The binder covered a surface of bacterial ribonuclease N1 formed mainly by two loops, one rich in arginine and other polar residues, the other presenting a pair of adjacent leucines. It was an 87-residue minibinder, and each of its three helices reached this surface.

Target sequence: MARMAAIALLTVSAIGGPAHGYTRPYTPPESSTSTNREQASPTSVIPLSSLPVQAQDVHRRVLSGGPFRYRKDGDVFGNRERLLPRQTRGYYREYTVATPGERSRGARRLVCGGLLVKSPETCFYTADHYQSFQKIDPRR

Starting binder: MTIQGDVERDDDLQAIYQYVKNDPAKLREALRNLRNFARFSYQDYRRYRRLARRGINARQNRQLARQYYRMYRQFRRFYRKLARAAQ

Backbone model:
Amino acid sequence: MARMAAIALLTVSAIGGPAHGYTRPYTPPESSTSTNREQASPTSVIPLSSLPVQAQDVHRRVLSGGPFRYRKDGDVFGNRERLLPRQTRGYYREYTVATPGERSRGARRLVCGGLLVKSPETCFYTADHYQSFQKIDPRR
Amino acid sequence: MTIQGDVERDDDLQAIYQYVKNDPAKLREALRNLRNFARFSYQDYRRYRRLARRGINARQNRQLARQYYRMYRQFRRFYRKLARAAQ
Repeated sequence: MARMAAIALLTVSAIGGPAHGYTRPYTPPESSTSTNREQASPTSVIPLSSLPVQAQDVHRRVLSGGPFRYRKDGDVFGNRERLLPRQTRGYYREYTVATPGERSRGARRLVCGGLLVKSPETCFYTADHYQSFQKIDPRR
Repeated sequence: MTIQGDVERDDDLQAIYQYVKNDPAKLREALRNLRNFARFSYQDYRRYRRLARRGINARQNRQLARQYYRMYRQFRRFYRKLARAAQ
């Protein structure tokens, strides 16, 4: 898996697989309701190919290291509302997805995270200025 | 070379190593980010531990502190193993 290390998040639980000497799966404390695992990700997965072409273009630019159109593109995204899987500071970066006809940066963003900026481990799309996210499947 | 054995026991570390082993710039970026991620995780661990000791959302903040402490240890472990493999 050529992913960057979402290492800490391995997750919650998710070592999925056993075995590679990474830490034991995170087991939440006895939360009452608990029991079943909640997703560490936003609620849905969306194919990259089904996103607006501007989002697909920004995704390609992330992999190539730019160029980017907006000054804030590539800035650290704090994930302060914890809508994305919990990660250390600096793991996520945000990028503007242009909205046709919009003079401002608009509300569309790509947020990617990982150890290596041009090889993100995961990317998410928001059309509502970080109020909700969909996880991007870049293989589709 | 010891790192290669450790890498084989950790899918994420193995993937990182294979991706960076022949590219010095990627290797430097990975090491820098692992060091920074460890430092930031430790800072957050201390922050949430302090809040919990003060009784502020103590159960939740103890859970967060434990999560960030585990992250800190993993980033530190990956940093050490990757740095040794890159000698």

Each step made one substitution in the incumbent, the best design up to that point. All structures and binding effects were computed rather than measured, and may be mistaken.

## Step 1: Q67E

The first substitution was Q to E at position 67, in helix 3, where the glutamine hydrogen-bonded to target R86. Predicted affinity decreased, and the starting design was kept. E67 formed a salt bridge with R86, but the binder shifted, so the charge pair may have come at a cost to the fit elsewhere.

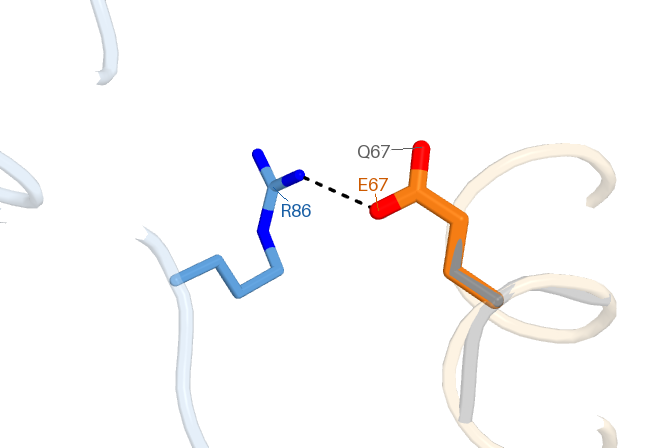
Q67E beside target R86, with the old side chain in gray, the new one in orange and target residues in blue. Throughout, dashed lines are the polar contacts of just the one model drawn; a bond that most other predictions lack is treated as absent in the text.

## Step 2: F75Y

In helix 3, F75 rested against target T88. Changing F to Y at position 75 made the design much less likely to bind, by the model. No reliable bound arrangement emerged. Tyrosine adds only a hydroxyl, which perhaps lacked room or a hydrogen-bonding partner.

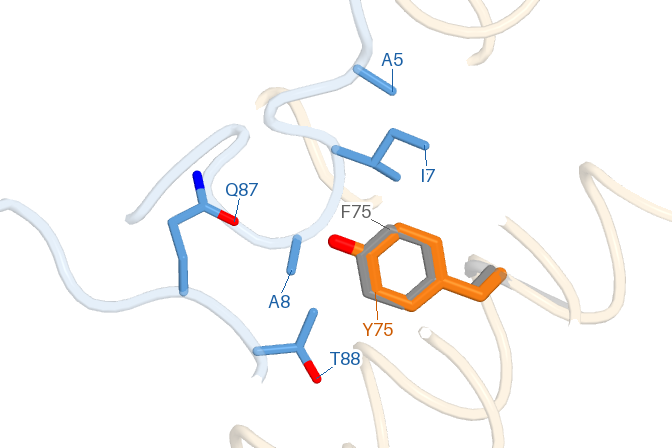
F75Y shown with target residues including Q87 and T88.

## Step 3: R9D

R to D at position 9 reversed the charge of a helix 1 residue that had no consistent contact with the target. The substitution was predicted to be strongly deleterious. The binder's placement became uncertain, and no lost contact of R9 explained why.

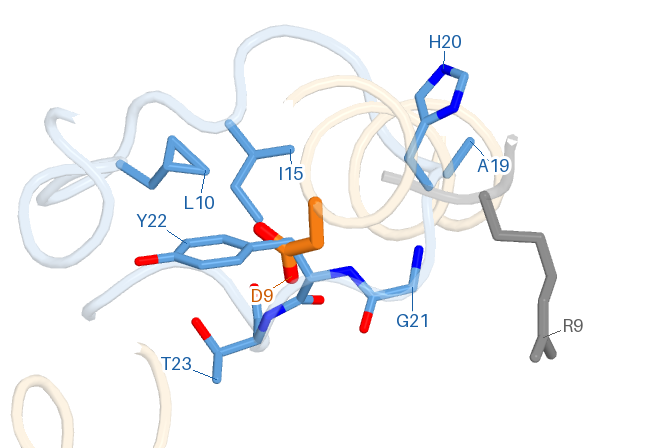
R9D shown with target residues including A19, H20 and Y22.

## Step 4: Q43W

Q43, in helix 2, only grazed target R89 before the substitution of Q to W at position 43. The modelled interaction got much weaker. W43 found no lasting partner and the binder sat differently on the target, suggesting that the bulky ring did not suit the original arrangement.

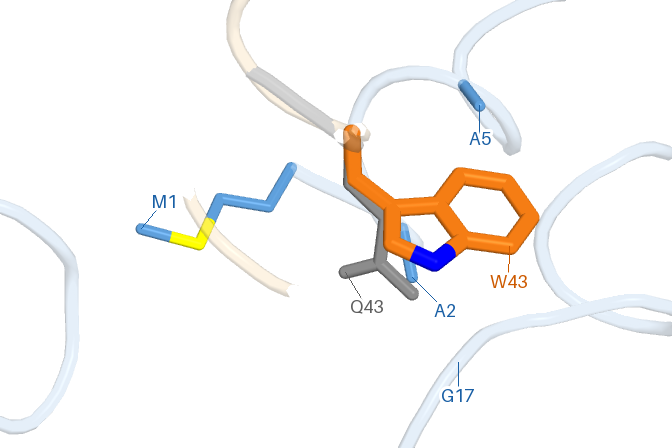
Q43W shown with target M1, A2, A5 and G17.

## Step 5: F40Q

F to Q at position 40 replaced a helix 2 ring that lay against target R89. Predicted affinity was far lower, and the complex could not be modelled with confidence. An aromatic face offers arginine a broad surface to lie on, which a flexible, polar glutamine probably could not supply.

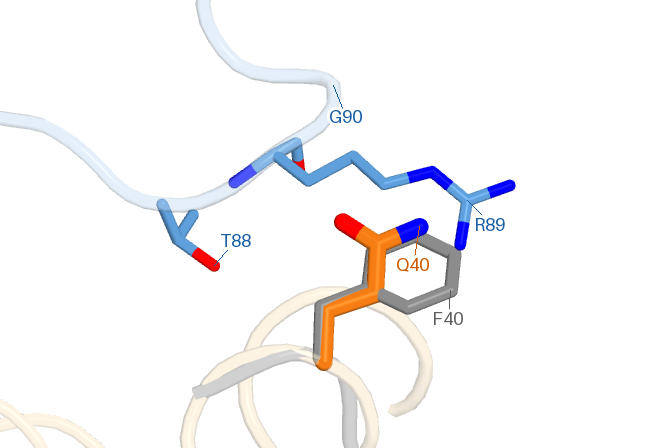
F40Q shown with target T88, R89 and G90.

## Step 6: L34I

L34, in helix 2, was among the nonpolar residues surrounding target L115. With L to I at position 34, predicted affinity decreased sharply, and the binder had no dependable placement. Isoleucine matches leucine in size but branches nearer the backbone, which may have disturbed the helix or its packing.

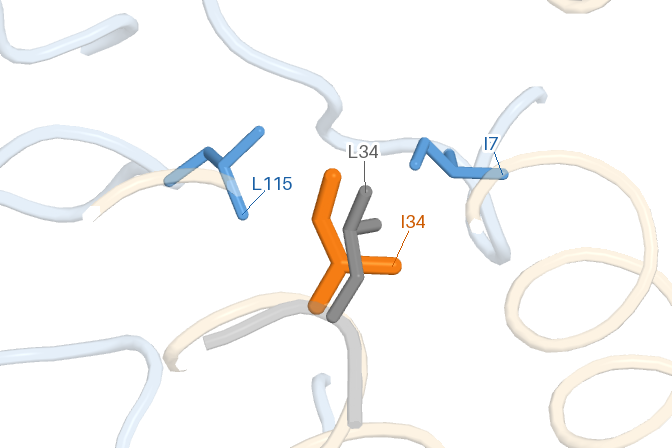
L34I shown with target I7 and L115.

## Step 7: D10E

D to E at position 10 lengthened an acidic side chain in helix 1 that made no regular contact with the target. By the model, binding became far less likely. The bound geometry was unresolved, and the contacts gave no reason for so large an effect.

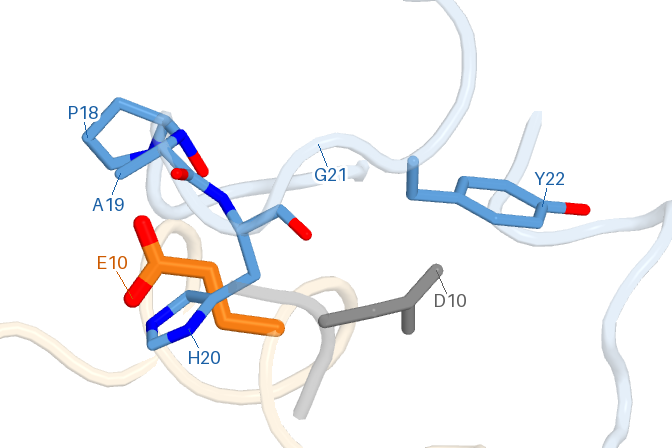
D10E shown with the target stretch from P18 to Y22.

## Step 8: F37L

F37, in helix 2, touched target T88, G90, Y91 and L115, and its backbone hydrogen-bonded to T88. The substitution of F to L at position 37 was predicted to be highly deleterious. No convincing complex remained. Leucine is also hydrophobic, but was probably too small to span both loops.

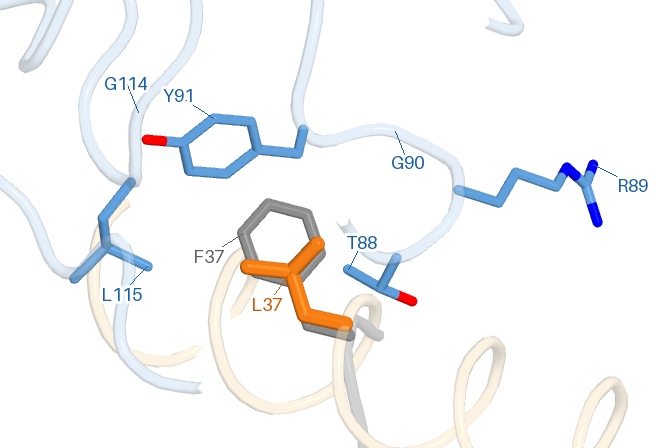
F37L shown with target residues including T88, G90, Y91 and L115.

## Step 9: F37W

F to W at position 37 put a larger ring where phenylalanine had bridged the two target loops. The modelled interaction became far weaker, with no well-defined docking. Being aromatic was apparently not enough, and the indole may have been too wide for the space beside target G90.

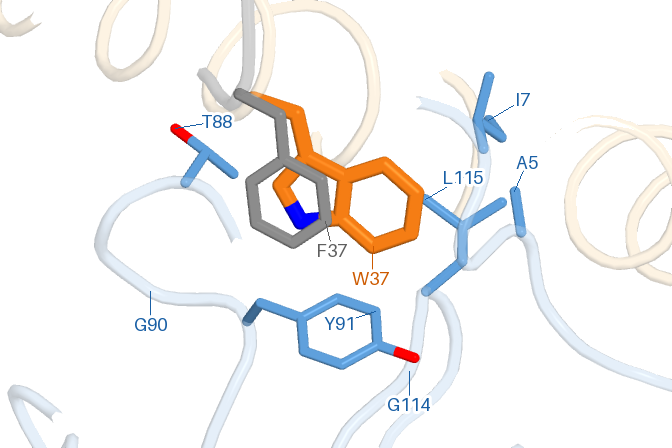
F37W shown with target residues including G90, Y91 and L115.

## Step 10: F37M

F to M at position 37 exchanged the same loop-bridging ring for a flexible chain. Predicted affinity fell steeply, and the binder could not be placed reliably. Taken together, the three replacements suggested that this site depended on the particular size and flat shape of phenylalanine.

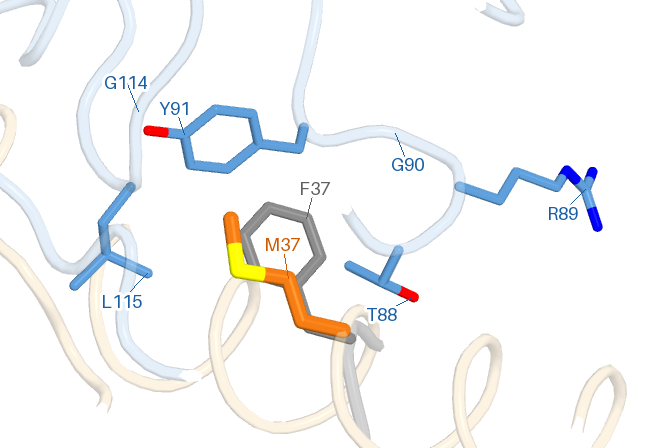
F37M shown with target residues including T88, Y91 and L115.

## Step 11: R9I

R to I at position 9 made a nonpolar residue of the helix 1 arginine that lacked a stable target partner. Predicted affinity was much lower, and no trustworthy arrangement was found. Both replacements here removed a positive charge and a good helix former. Either might have mattered, though the contacts did not say.

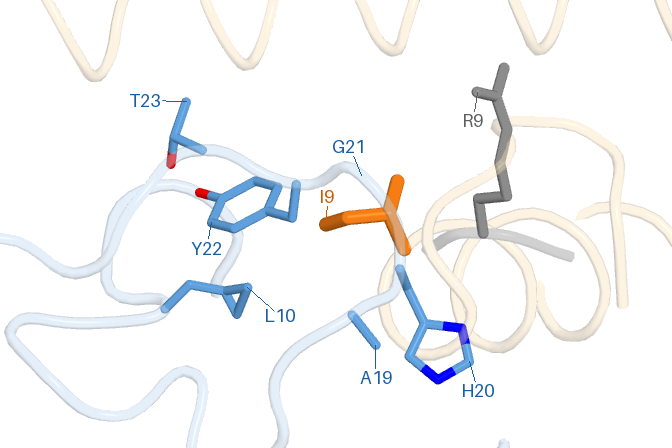
R9I shown with target residues including L10, H20 and Y22.

## Step 12: E29R

E29, in helix 2, leaned on target L116 and hydrogen-bonded to the backbone of V117. After E to R at position 29, the model rated binding much less likely and gave no clear placement. Glutamate can accept a hydrogen bond from a backbone amide, a role that arginine presumably could not fill. The starting design was still the incumbent.

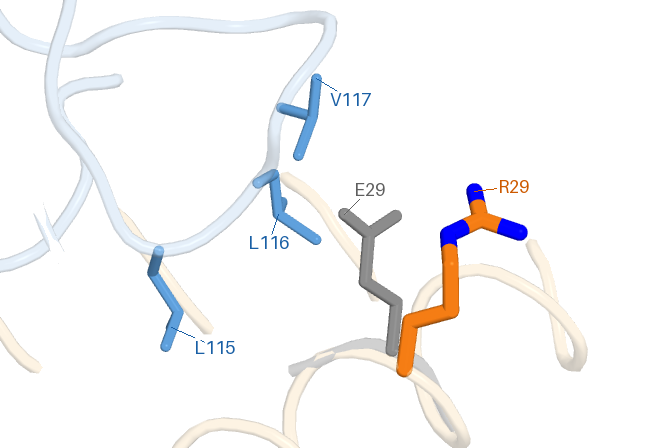
E29R shown with target L115, L116 and V117.

## Step 13: D12K

D to K at position 12 reversed a charge in helix 1, where the aspartate brushed target R3 and I7. Predicted affinity increased, and this variant became the incumbent. The binder shifted, with K12 lightly touching E121 on a target strand. Attraction between opposite charges may have helped, although no salt bridge was seen.

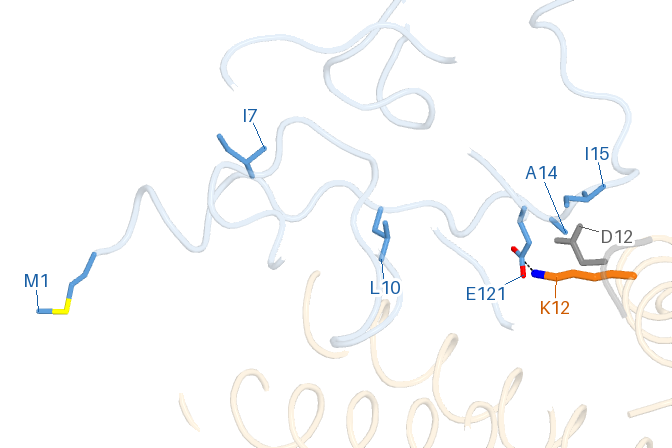
D12K shown with target residues including I7 and E121.

## Step 14: Q67E with K12

Q to E at position 67 was now made alongside K12, in a design where Q67 only skimmed target R86. It was predicted to be neutral and was not kept. As in step 1, the binder moved and E67 formed a salt bridge with R86. Neither background benefited, perhaps because pairing exposed charges costs them favorable interactions with water.

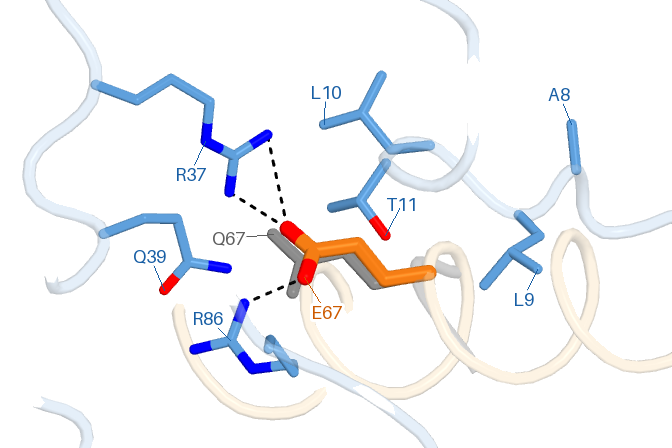
Q67E shown with target residues including R37, Q39 and R86.

## Step 15: L34A

A side chain that pressed on target L115 was shortened by L to A at position 34. Predicted affinity was essentially unchanged, so L34 stayed. A34 hardly reached L115. As the binder shifted, its F78 met L115, while its A30 lost that contact and its Y19 stopped packing against target S119.

F78 may have compensated for the missing leucine. Alanine also suits a helix better than isoleucine does, but step 6 lacked K12, so the two results were not directly comparable.

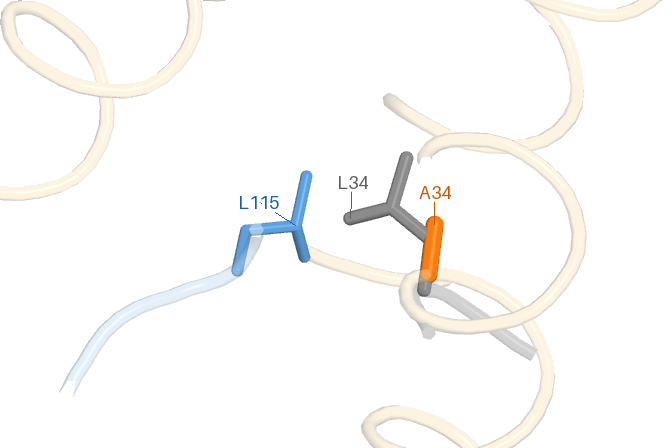
L34A shown with target L115.

## Step 16: L82Y

L to Y at position 82 enlarged a helix 3 residue that had no persistent contact with the target. The modelled interaction got stronger, and Y82 joined K12 in the incumbent. The tyrosine settled against target L115. In the adjusted complex, binder K12 and I16 packed against target E121, while Y19 lost its packing with target S119. The longer side chain probably helped by extending the cover around L115.

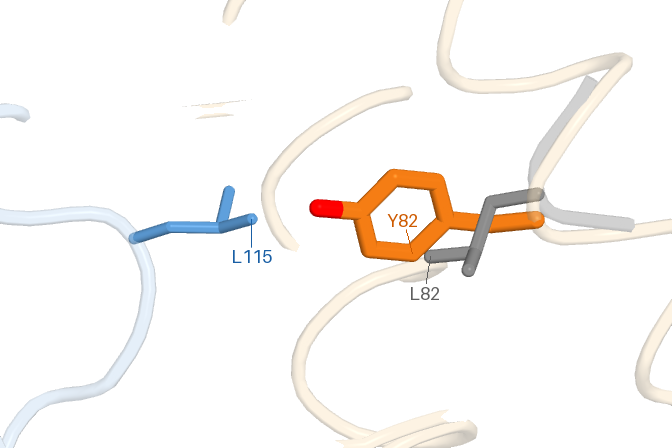
L82Y shown with target L115.

## Step 17: M71F

M71, in helix 3, lay against target R86 and Q87. M to F at position 71 left predicted affinity about level, and the incumbent stood. F71 touched the same residues, and as the binder moved, its Q67 gained packing and a hydrogen bond with R86 while its Y68 lost a hydrogen bond there. These changes may have cancelled out.

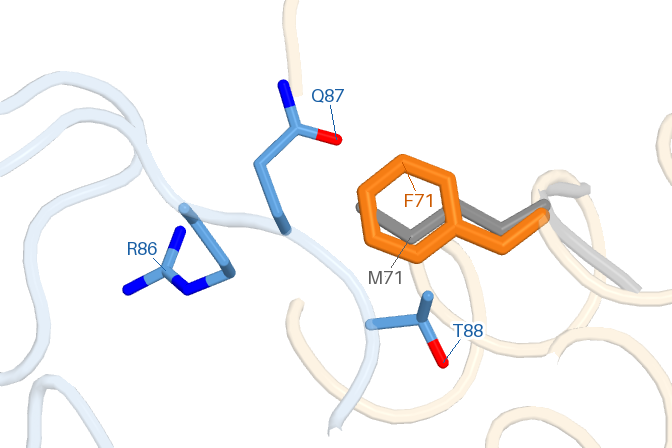
M71F shown with target R86, Q87 and T88.

## Step 18: R50L

R to L at position 50 removed a charge from a helix 2 site with no sustained target contact. By the model, the variant was about as likely to bind as the incumbent, and it was set aside. The binder shifted, but L50 also found no steady partner, probably because it lay outside the interface.

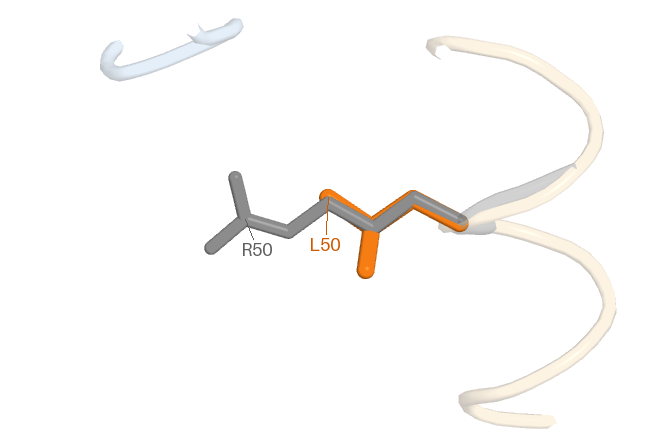
R50L, with no target residue near enough to be drawn.

## Step 19: Y19L

Y19, in helix 1, sat against target L116. The substitution of Y to L at position 19 was predicted to be neutral, and the tyrosine was retained. The binder moved and L19 made no consistent contact, which suggested that the ring had contributed little in this background.

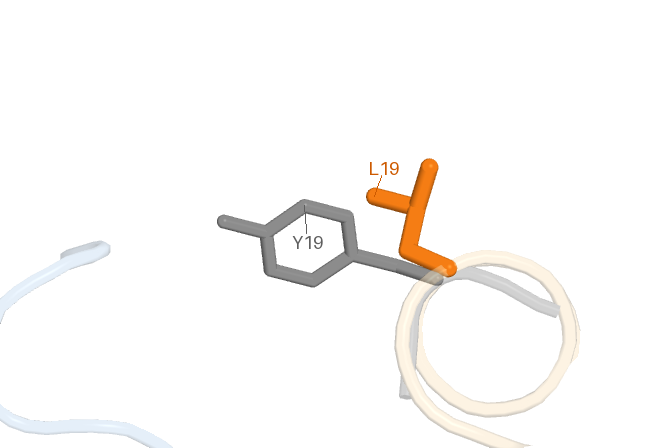
Y19L, with no target residue within drawing range.

## The resulting design

The best design carried two substitutions, D to K at position 12 and L to Y at position 82. Its predicted affinity was far higher than that of the start, and its interface was modelled with confidence.

Final binder: MTIQGDVERDDKLQAIYQYVKNDPAKLREALRNLRNFARFSYQDYRRYRRLARRGINARQNRQLARQYYRMYRQFRRFYRKYARAAQ

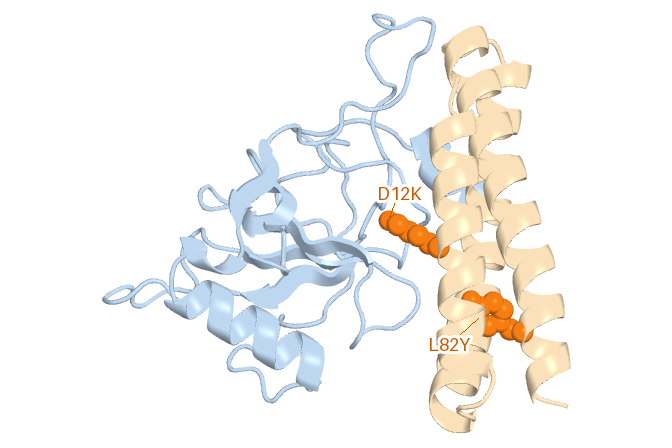
The whole final complex, with the target in pale blue, the binder in pale orange and the K12 and Y82 side chains as orange spheres.

The predictions favored a binder that surrounded target L115 with nonpolar surface, supplied by I16, A30, L34, F37 and Y82. Phenylalanine at position 37 linked the two loops and was preferred to every alternative tried. Binder E29 and N33 added hydrogen bonds to the backbone of the leucine loop, and lysine was favored over aspartate at position 12, near target E121. On the arginine-rich loop, the preferred design set F40 against target R89, F75 against T88, and L64, Y68 and M71 against R86. Polar contacts ran from binder S41 to T88 and from Q43 and D44 to R89.

In the starting background, the predictions argued against replacing F37, adding polarity at 40 or 75, or placing isoleucine at 34, arginine at 29 or tryptophan at 43. They also favored keeping R9 and D10, despite their lack of steady contacts. The later substitutions at 19, 34, 50 and 71 were tolerated without benefit, and a salt bridge from position 67 to target R86 brought no predicted gain in either background.